Target, a putative endonuclease containing a URI domain, from Bacteroidota (possibly one domain of it): MFRPHYIYILRSQQDGTYYKGYTENYLRRLAEHNNGKSEFTSGKIPWELIYVEELPDIRSALIREKKLKKCKKEYFEWLVLQSSNVLNGNS
Binder, the starting design, a 91-residue minibinder: MSKVERVRVKLKALKKLLKKVEKQVAGFERKAAKKDMPDIVERLDALHDDIARLKHEATDPNDKARIKSLMMQLIAVGQRYAQAAGAYQLQ

A model of the two together, with the target as the first chain:
């Protein structure tokens, strides 16, 4: 059965904080964050989805997520412009 | 019915469902109510999965482009909802 694997990045509209996560459905996950359902993100709603990257399997997605959690904001500013970003319409 | 025809039938149905959820989101933007949130989220969730699956199934390049465009439209609607839901939580 087909199951997509995504990593995603949110940016807080309150203060520009970045949140990085893994999901199989980034629109459901975005809605959950903005409904205040996550302790780590509820204090900084609303959140904007700025980056989505599809990976071939859960292992590569979790490795990618772990790497993203160690990156600085300047990397994300560059990353959102790349063709790997599903949101750019180039993938 | 051919595989190509089945994809096009599904694409037409998904376009109609996207229009319905877009209207729901527009209504929520005008007058947010907590009772409307679960149905909107469920529809966005289902559409994401159905469009992603259809993208995997399609083989014709023009159909792939149409499905990609539909996904981009869904993403825009999902972001509108997330923004409005966040605003509702803050009031």

The binding site on the target was built from several pieces. One helix supplied Y26, L27, R28, L30, A31, N34 and N35, and another supplied V86 and L87. Strands added Y6, W47, E48 and L49, while loops brought in F2, Q13, N25, I45, P46 and the tail residues G89, N90 and S91. The site was therefore mixed: greasy patches beside polar side chains and exposed backbone. The binder met it with its second and third helices. Everything said here about structure or binding was computed, not observed in an experiment.

We began with R8Q+D39E, which was expected to improve binding, and the pair became the current lead. Position 8 is in the binder's helix 1 and position 39 in helix 2. Neither residue held a steady contact with the target before or after. R8Q removed a positive charge, while D39E kept a negative one and lengthened the side chain. The contacts did not explain the gain, and the two changes were not tested apart.

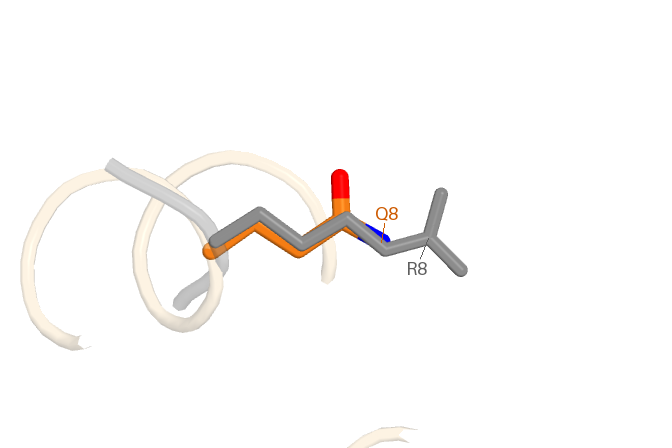
Close-up of the R8Q change, old side chain in gray and new one in orange, with no target residue (blue elsewhere) close enough to be drawn. These views use one predicted model apiece and draw its polar contacts as dashes; the text counts only contacts that most of the models share.

Next came K68F, in helix 3. Predicted binding affinity following K68F turned out lower, so the lead stayed as it was. The binder's K68 side chain had hydrogen-bonded to the backbone of the target's G89 and S91 and packed against both. F68 only packed against G89, and the neighboring M72 lost its own contact there. Binder R53 gained packing on target F2. A likely reason for the loss is that phenylalanine's side chain cannot hydrogen-bond to this exposed tail.

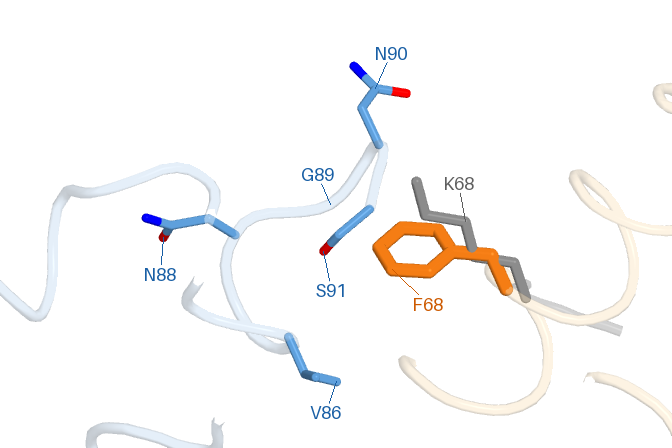
Close-up of the K68F change, with target residues V86, N88, G89, N90 and S91.

Consider I75Q, also in helix 3, which was predicted to worsen binding by a wide margin; it was not kept. The binder's I75 had sat against the target's Y26 and L87. Q75 still touched both and even added a hydrogen bond to Y26, but M72 lost its packing on L87. We can infer that a polar side chain was a poor match for this largely greasy pocket, and that one new hydrogen bond did not make up for it.

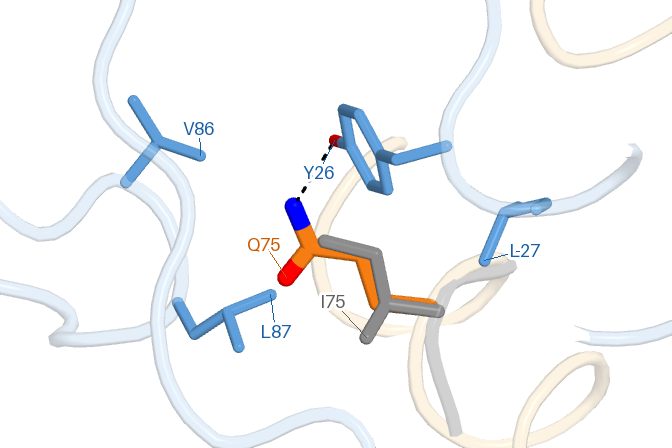
Close-up of the I75Q change, with target residues Y26, L27, V86 and L87.

The mutant Q79R+A82M changed two helix 3 positions. Its modelled affinity stood far below that of the current lead, which was retained. In the lead, binder Q79 hydrogen-bonded to the backbone of target L49 and packed against that residue, while A82 nestled against L30 and N34. The model gave no trustworthy placement for the mutant, so its new contacts cannot be read. Both side chains had become larger and one had gained a charge, which may have been too much for a close fit, but the pair does not say which change did the harm.

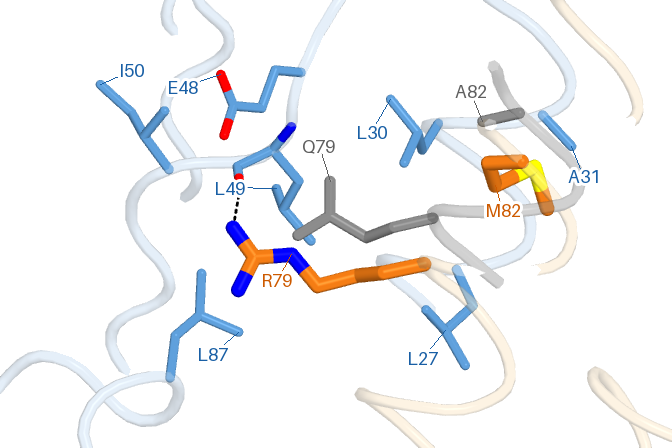
Close-up of the Q79R and A82M changes, with target residues L27, L30, A31, E48, L49, I50 and L87.

Entry: mutant. Change: Y81S. Verdict: predicted destabilizing for binding, and the lead was unchanged. Y81, in helix 3, had rested its ring on the target's A31. S81 made no steady contact with the target at all. The simplest inference is size: serine was too small to cover the surface that tyrosine had covered.

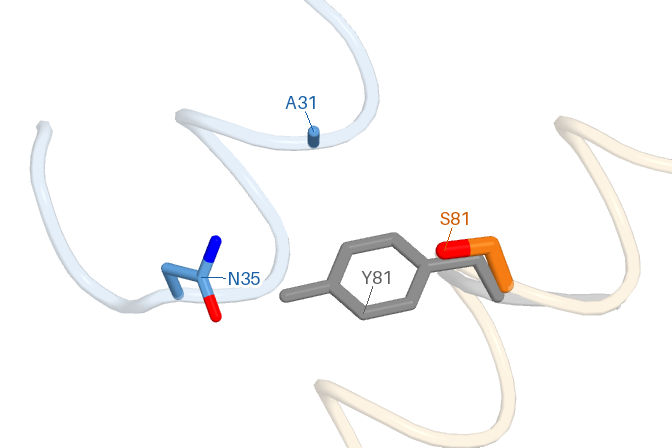
Close-up of the Y81S change, with target residues A31 and N35.

H56L, near the target's F2, was expected to weaken binding, and it was dropped. The binder's H56, in helix 2, had packed on F2, and L56 did the same. Binder residues A52 and R53 even gained contact with F2, and A82 gained a backbone hydrogen bond to N34. On contacts alone this looked no poorer, so the loss was not explained by them. One possibility is that the aromatic ring of histidine suited the aromatic F2 better than leucine did.

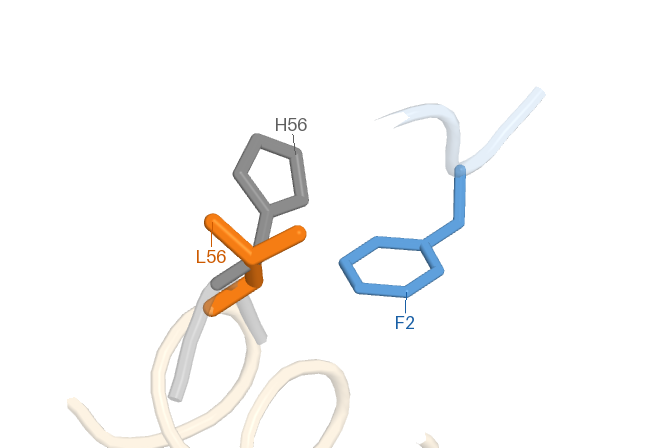
Close-up of the H56L change, with target residue F2.

The mutant M71F+Q83E changed two more helix 3 residues. Its predicted binding affinity turned out far lower, and the lead stood. Binder M71 had only grazed target Y26, and F71 made similarly faint contact with Y6 and Y26. Q83 had hydrogen-bonded to the target's Q13 and to the backbone of W47; E83 kept just a slight touch on Q13. Contacts made by K68, Y81 and A82 also fell away. The negative charge at position 83 may have disfavored the old hydrogen bonds, though the two changes were not separated.

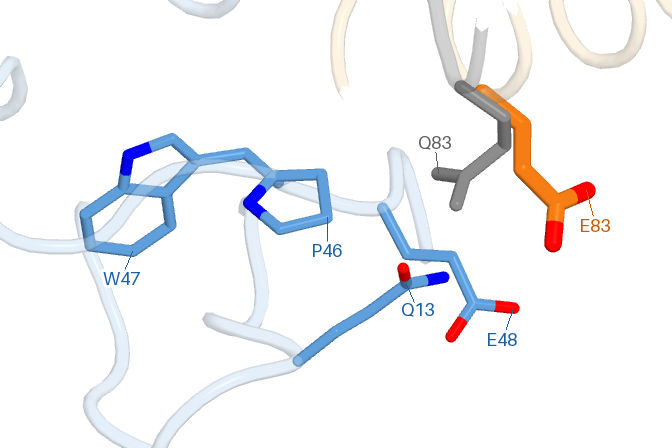
Close-up of the Q83E change, with target residues Q13, P46, W47 and E48.

Consider A82Y, a single change in helix 3, which was predicted to worsen binding greatly; the lead was kept. The small A82 had packed on the target's L30 and N34. With Y82 the model found no reliable way to place the binder, so there were no new contacts to compare. Bulk is the natural inference: a large ring had to go where a single methyl group had fitted.

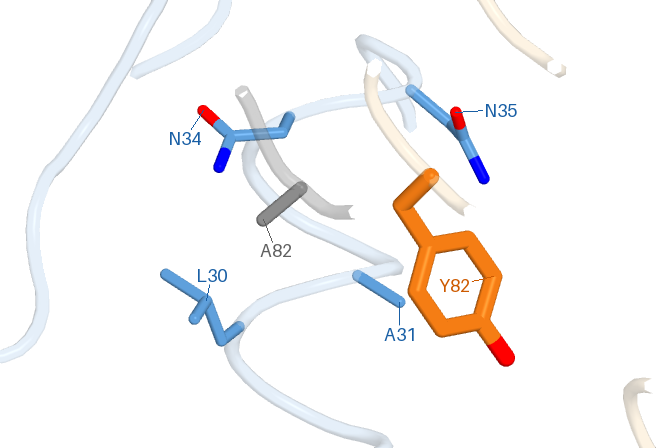
Close-up of the A82Y change, with target residues L30, A31, N34 and N35.

In Q79V+L90K, both positions were in helix 3, with 90 close to the binder's end. The computed affinity stood far below that of the current lead, which carried on. Q79 had hydrogen-bonded to the backbone of target L49, and L90 had packed on target I45. No dependable pose was predicted for the mutant. Valine's side chain cannot form that hydrogen bond, which may be part of the reason, but the share due to L90K is unknown.

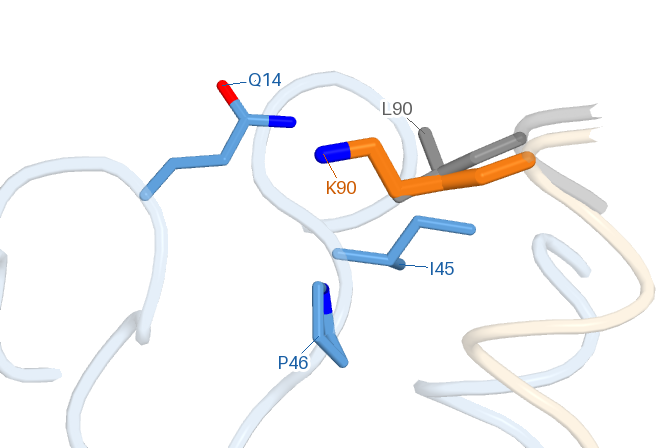
Close-up of the L90K change, with target residues Q14, I45 and P46.

Entry: mutant. Change: Q79E. Verdict: predicted strongly destabilizing for binding, so it was not carried forward. This was position 79 on its own. Glutamate is nearly the same size as glutamine, yet the model again lost confidence in the pose, and the contacts with target L49 could not be recovered. Since size barely changed, the added negative charge is the likeliest cause.

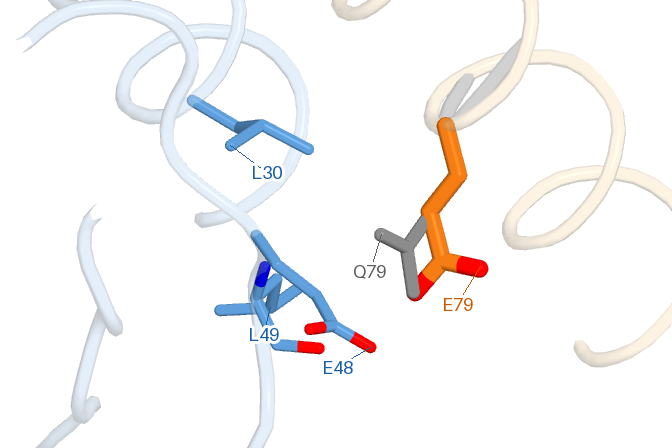
Close-up of the Q79E change, with target residues L30, E48 and L49.

L90N, at the end of helix 3, was expected to improve binding, and it became the current lead. L90 had only packed on the target's I45. N90 kept that packing and added a hydrogen bond from its side chain to the backbone of I45, although the neighboring Q89 lost its contact with the same residue. The inference is that a polar, uncharged side chain could use the exposed loop backbone as leucine could not.

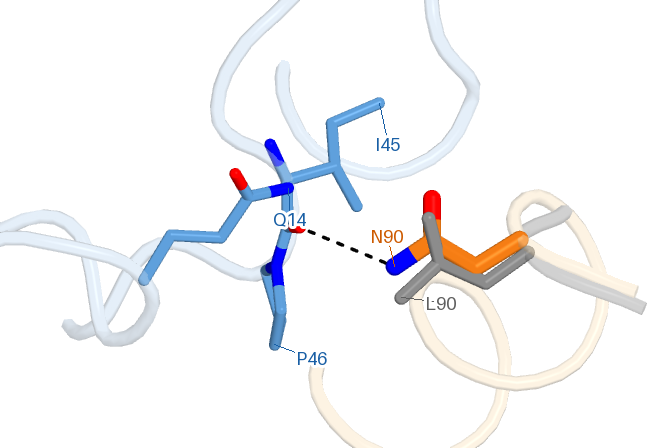
Close-up of the L90N change, with target residues Q14, I45 and P46.

Then H48M, in the middle of the helix 2 contact surface. Predicted binding affinity following H48M turned out lower, and the lead remained. Binder H48 had packed on the target's Y6, N25 and Y26 and hydrogen-bonded to N25. M48 kept N25 and Y26 and reached L27, but lost Y6 and the hydrogen bond. Methionine is greasy and flexible, and probably could not replace histidine's polar contact.

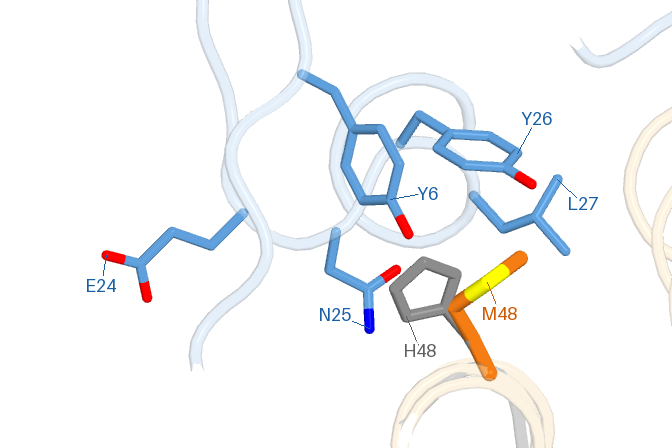
Close-up of the H48M change, with target residues Y6, E24, N25, Y26 and L27.

Consider E5D, in helix 1, which was predicted to leave binding about as it was; it was not adopted. Neither E5 nor D5 held a steady contact with the target. The charge stayed the same and the side chain became slightly shorter, so a flat result is what we would expect away from the interface.

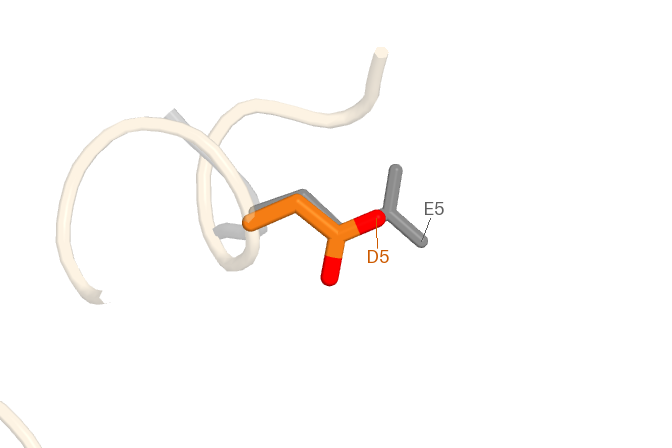
Close-up of the E5D change, with no target residue close enough to be drawn.

The mutant A82V+Q83F altered two adjacent residues of helix 3. Its modelled affinity stood far below that of the current lead, which was kept. A82 had packed on the target's L30 and N34, and Q83 had hydrogen-bonded to Q13. The predicted pose was not reliable enough to show what replaced them. Both new side chains were bulkier and neither could hydrogen-bond, a plausible reason for the drop, but the blame cannot be divided.

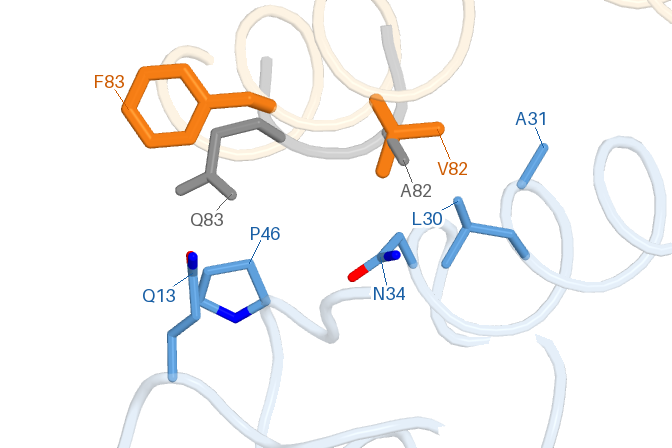
Close-up of the A82V and Q83F changes, with target residues Q13, L30, A31, N34 and P46.

Entry: mutant. Change: H48Q+A76Q. Verdict: predicted neutral for binding, so the lead was left alone. Q48 gave up packing on target Y6 and the hydrogen bond to N25, but kept its packing on N25 and Y26 and hydrogen-bonded to the backbone of L27. Position 76, in helix 3, had no steady contact either way. Glutamine is polar and uncharged, which may be why it stood in for histidine without a clear cost.

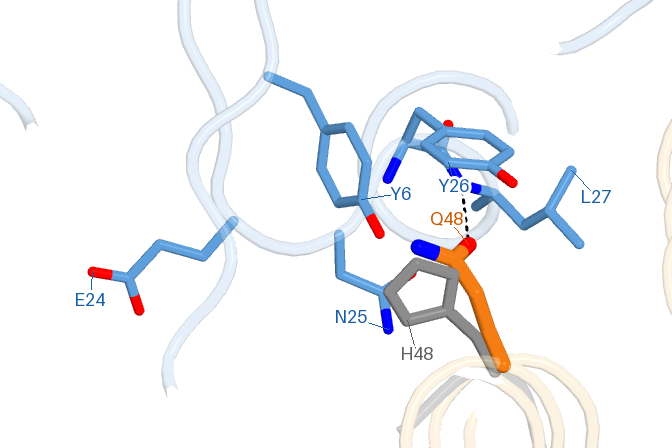
Close-up of the H48Q change, with target residues Y6, E24, N25, Y26 and L27.

Q79Y, back in helix 3, was expected to weaken binding severely, and the lead did not change. In the lead, Q79 packed on the target's L30 and L49 and hydrogen-bonded to the backbone of L49. No confident placement came out for Y79. Tyrosine is uncharged and can hydrogen-bond, so its much larger size is the probable problem.

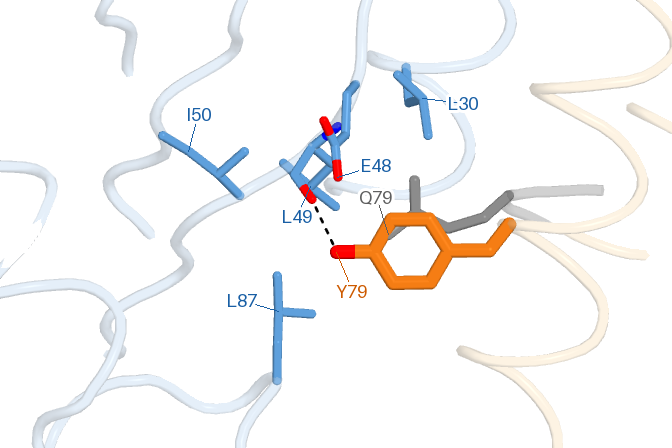
Close-up of the Q79Y change, with target residues L30, E48, L49, I50 and L87.

With D45S, in helix 2, predicted binding affinity turned out higher, and this mutant became the current lead. D45 had hydrogen-bonded to the target's N25 through both backbone and side chain, and had packed on R28. S45 kept all of that and added a hydrogen bond to R28, while H48 gained packing on L27. Serine is small and polar, and it seems the contacts here did not need a negative charge. Why the result was better, and not merely equal, is only partly clear from the contacts.

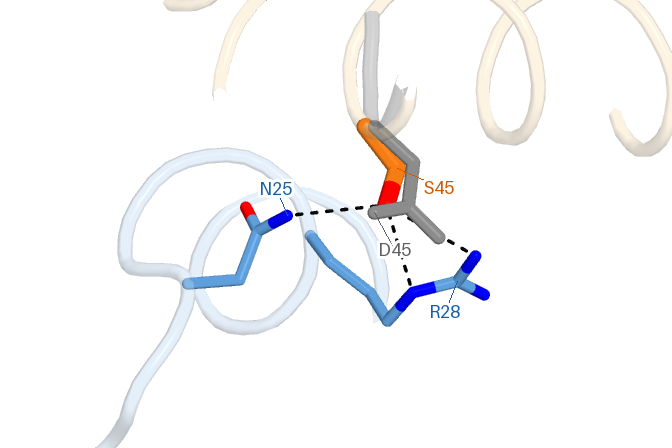
Close-up of the D45S change, with target residues N25 and R28.

Consider H48R+K68F, joining helix 2 and helix 3 changes, which was predicted to worsen binding by a large margin; it was rejected. H48 had packed on the target's Y6, N25, Y26 and L27 with a hydrogen bond to N25, and K68 had held the backbone of G89 and S91. The mutant had no dependable pose. K68F had already looked unfavorable alone, and arginine's added size and charge may have compounded it, but H48R was never tested separately.

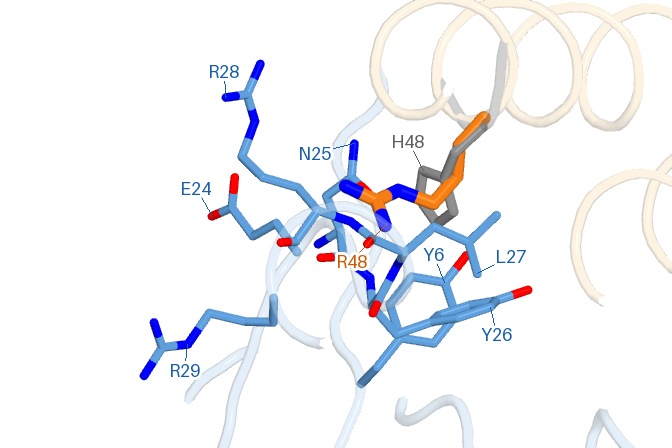
Close-up of the H48R change, laid onto the earlier design's pose, with target residues Y6, E24, N25, Y26, L27, R28 and R29.

The best design was therefore the one reached with D45S. It carried R8Q, D39E, D45S and L90N, and was predicted to bind far better than the starting design.

The best design: MSKVERVQVKLKALKKLLKKVEKQVAGFERKAAKKDMPEIVERLSALHDDIARLKHEATDPNDKARIKSLMMQLIAVGQRYAQAAGAYQNQ

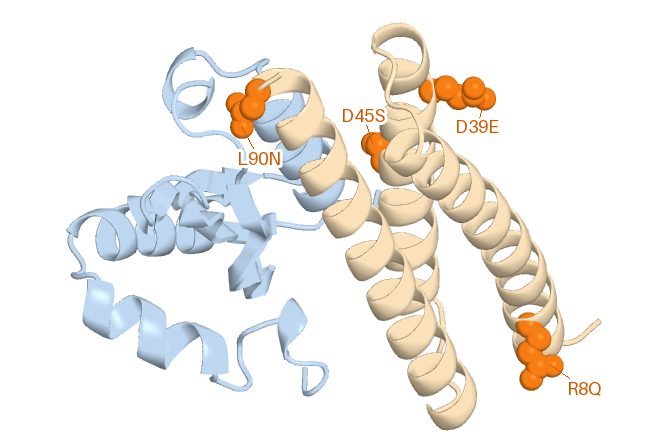
The whole final complex, target in pale blue and binder in pale orange, with the side chains that differ from the start shown as orange spheres.

What, then, did this target want from a binder? The predictions favored a close-fitting helix 3. Position 79 was the strictest: glutamine held the backbone of target L49, while glutamate and tyrosine each failed badly alone, and arginine and valine failed in pairs. Position 82 favored alanine against L30 and N34. Tyrosine there was very costly, and the larger methionine and valine appeared only in failed pairs. Position 75 called for a greasy side chain against Y26 and L87, and position 81 for tyrosine's broad ring over A31.

At the edges, the predictions favored side chains able to hydrogen-bond. Lysine at 68 suited the G89 to S91 tail better than phenylalanine, and asparagine at 90 suited the I45 backbone better than leucine. Glutamine at 83 looked worth keeping for Q13, though its replacements were tried only alongside other changes.

On helix 2, serine at 45 was preferred to aspartate beside N25 and R28. Histidine at 48 was better than methionine, with glutamine about level when paired with A76Q; arginine remains uncertain, having been tried only with K68F. Histidine at 56 was favored over leucine beside F2.

In short, the predictions advise against bulk at 82, against charge or bulk at 79, and against a polar side chain at 75. Away from the interface, E5D changed nothing noticeable, while R8Q+D39E helped for reasons the contacts do not reveal.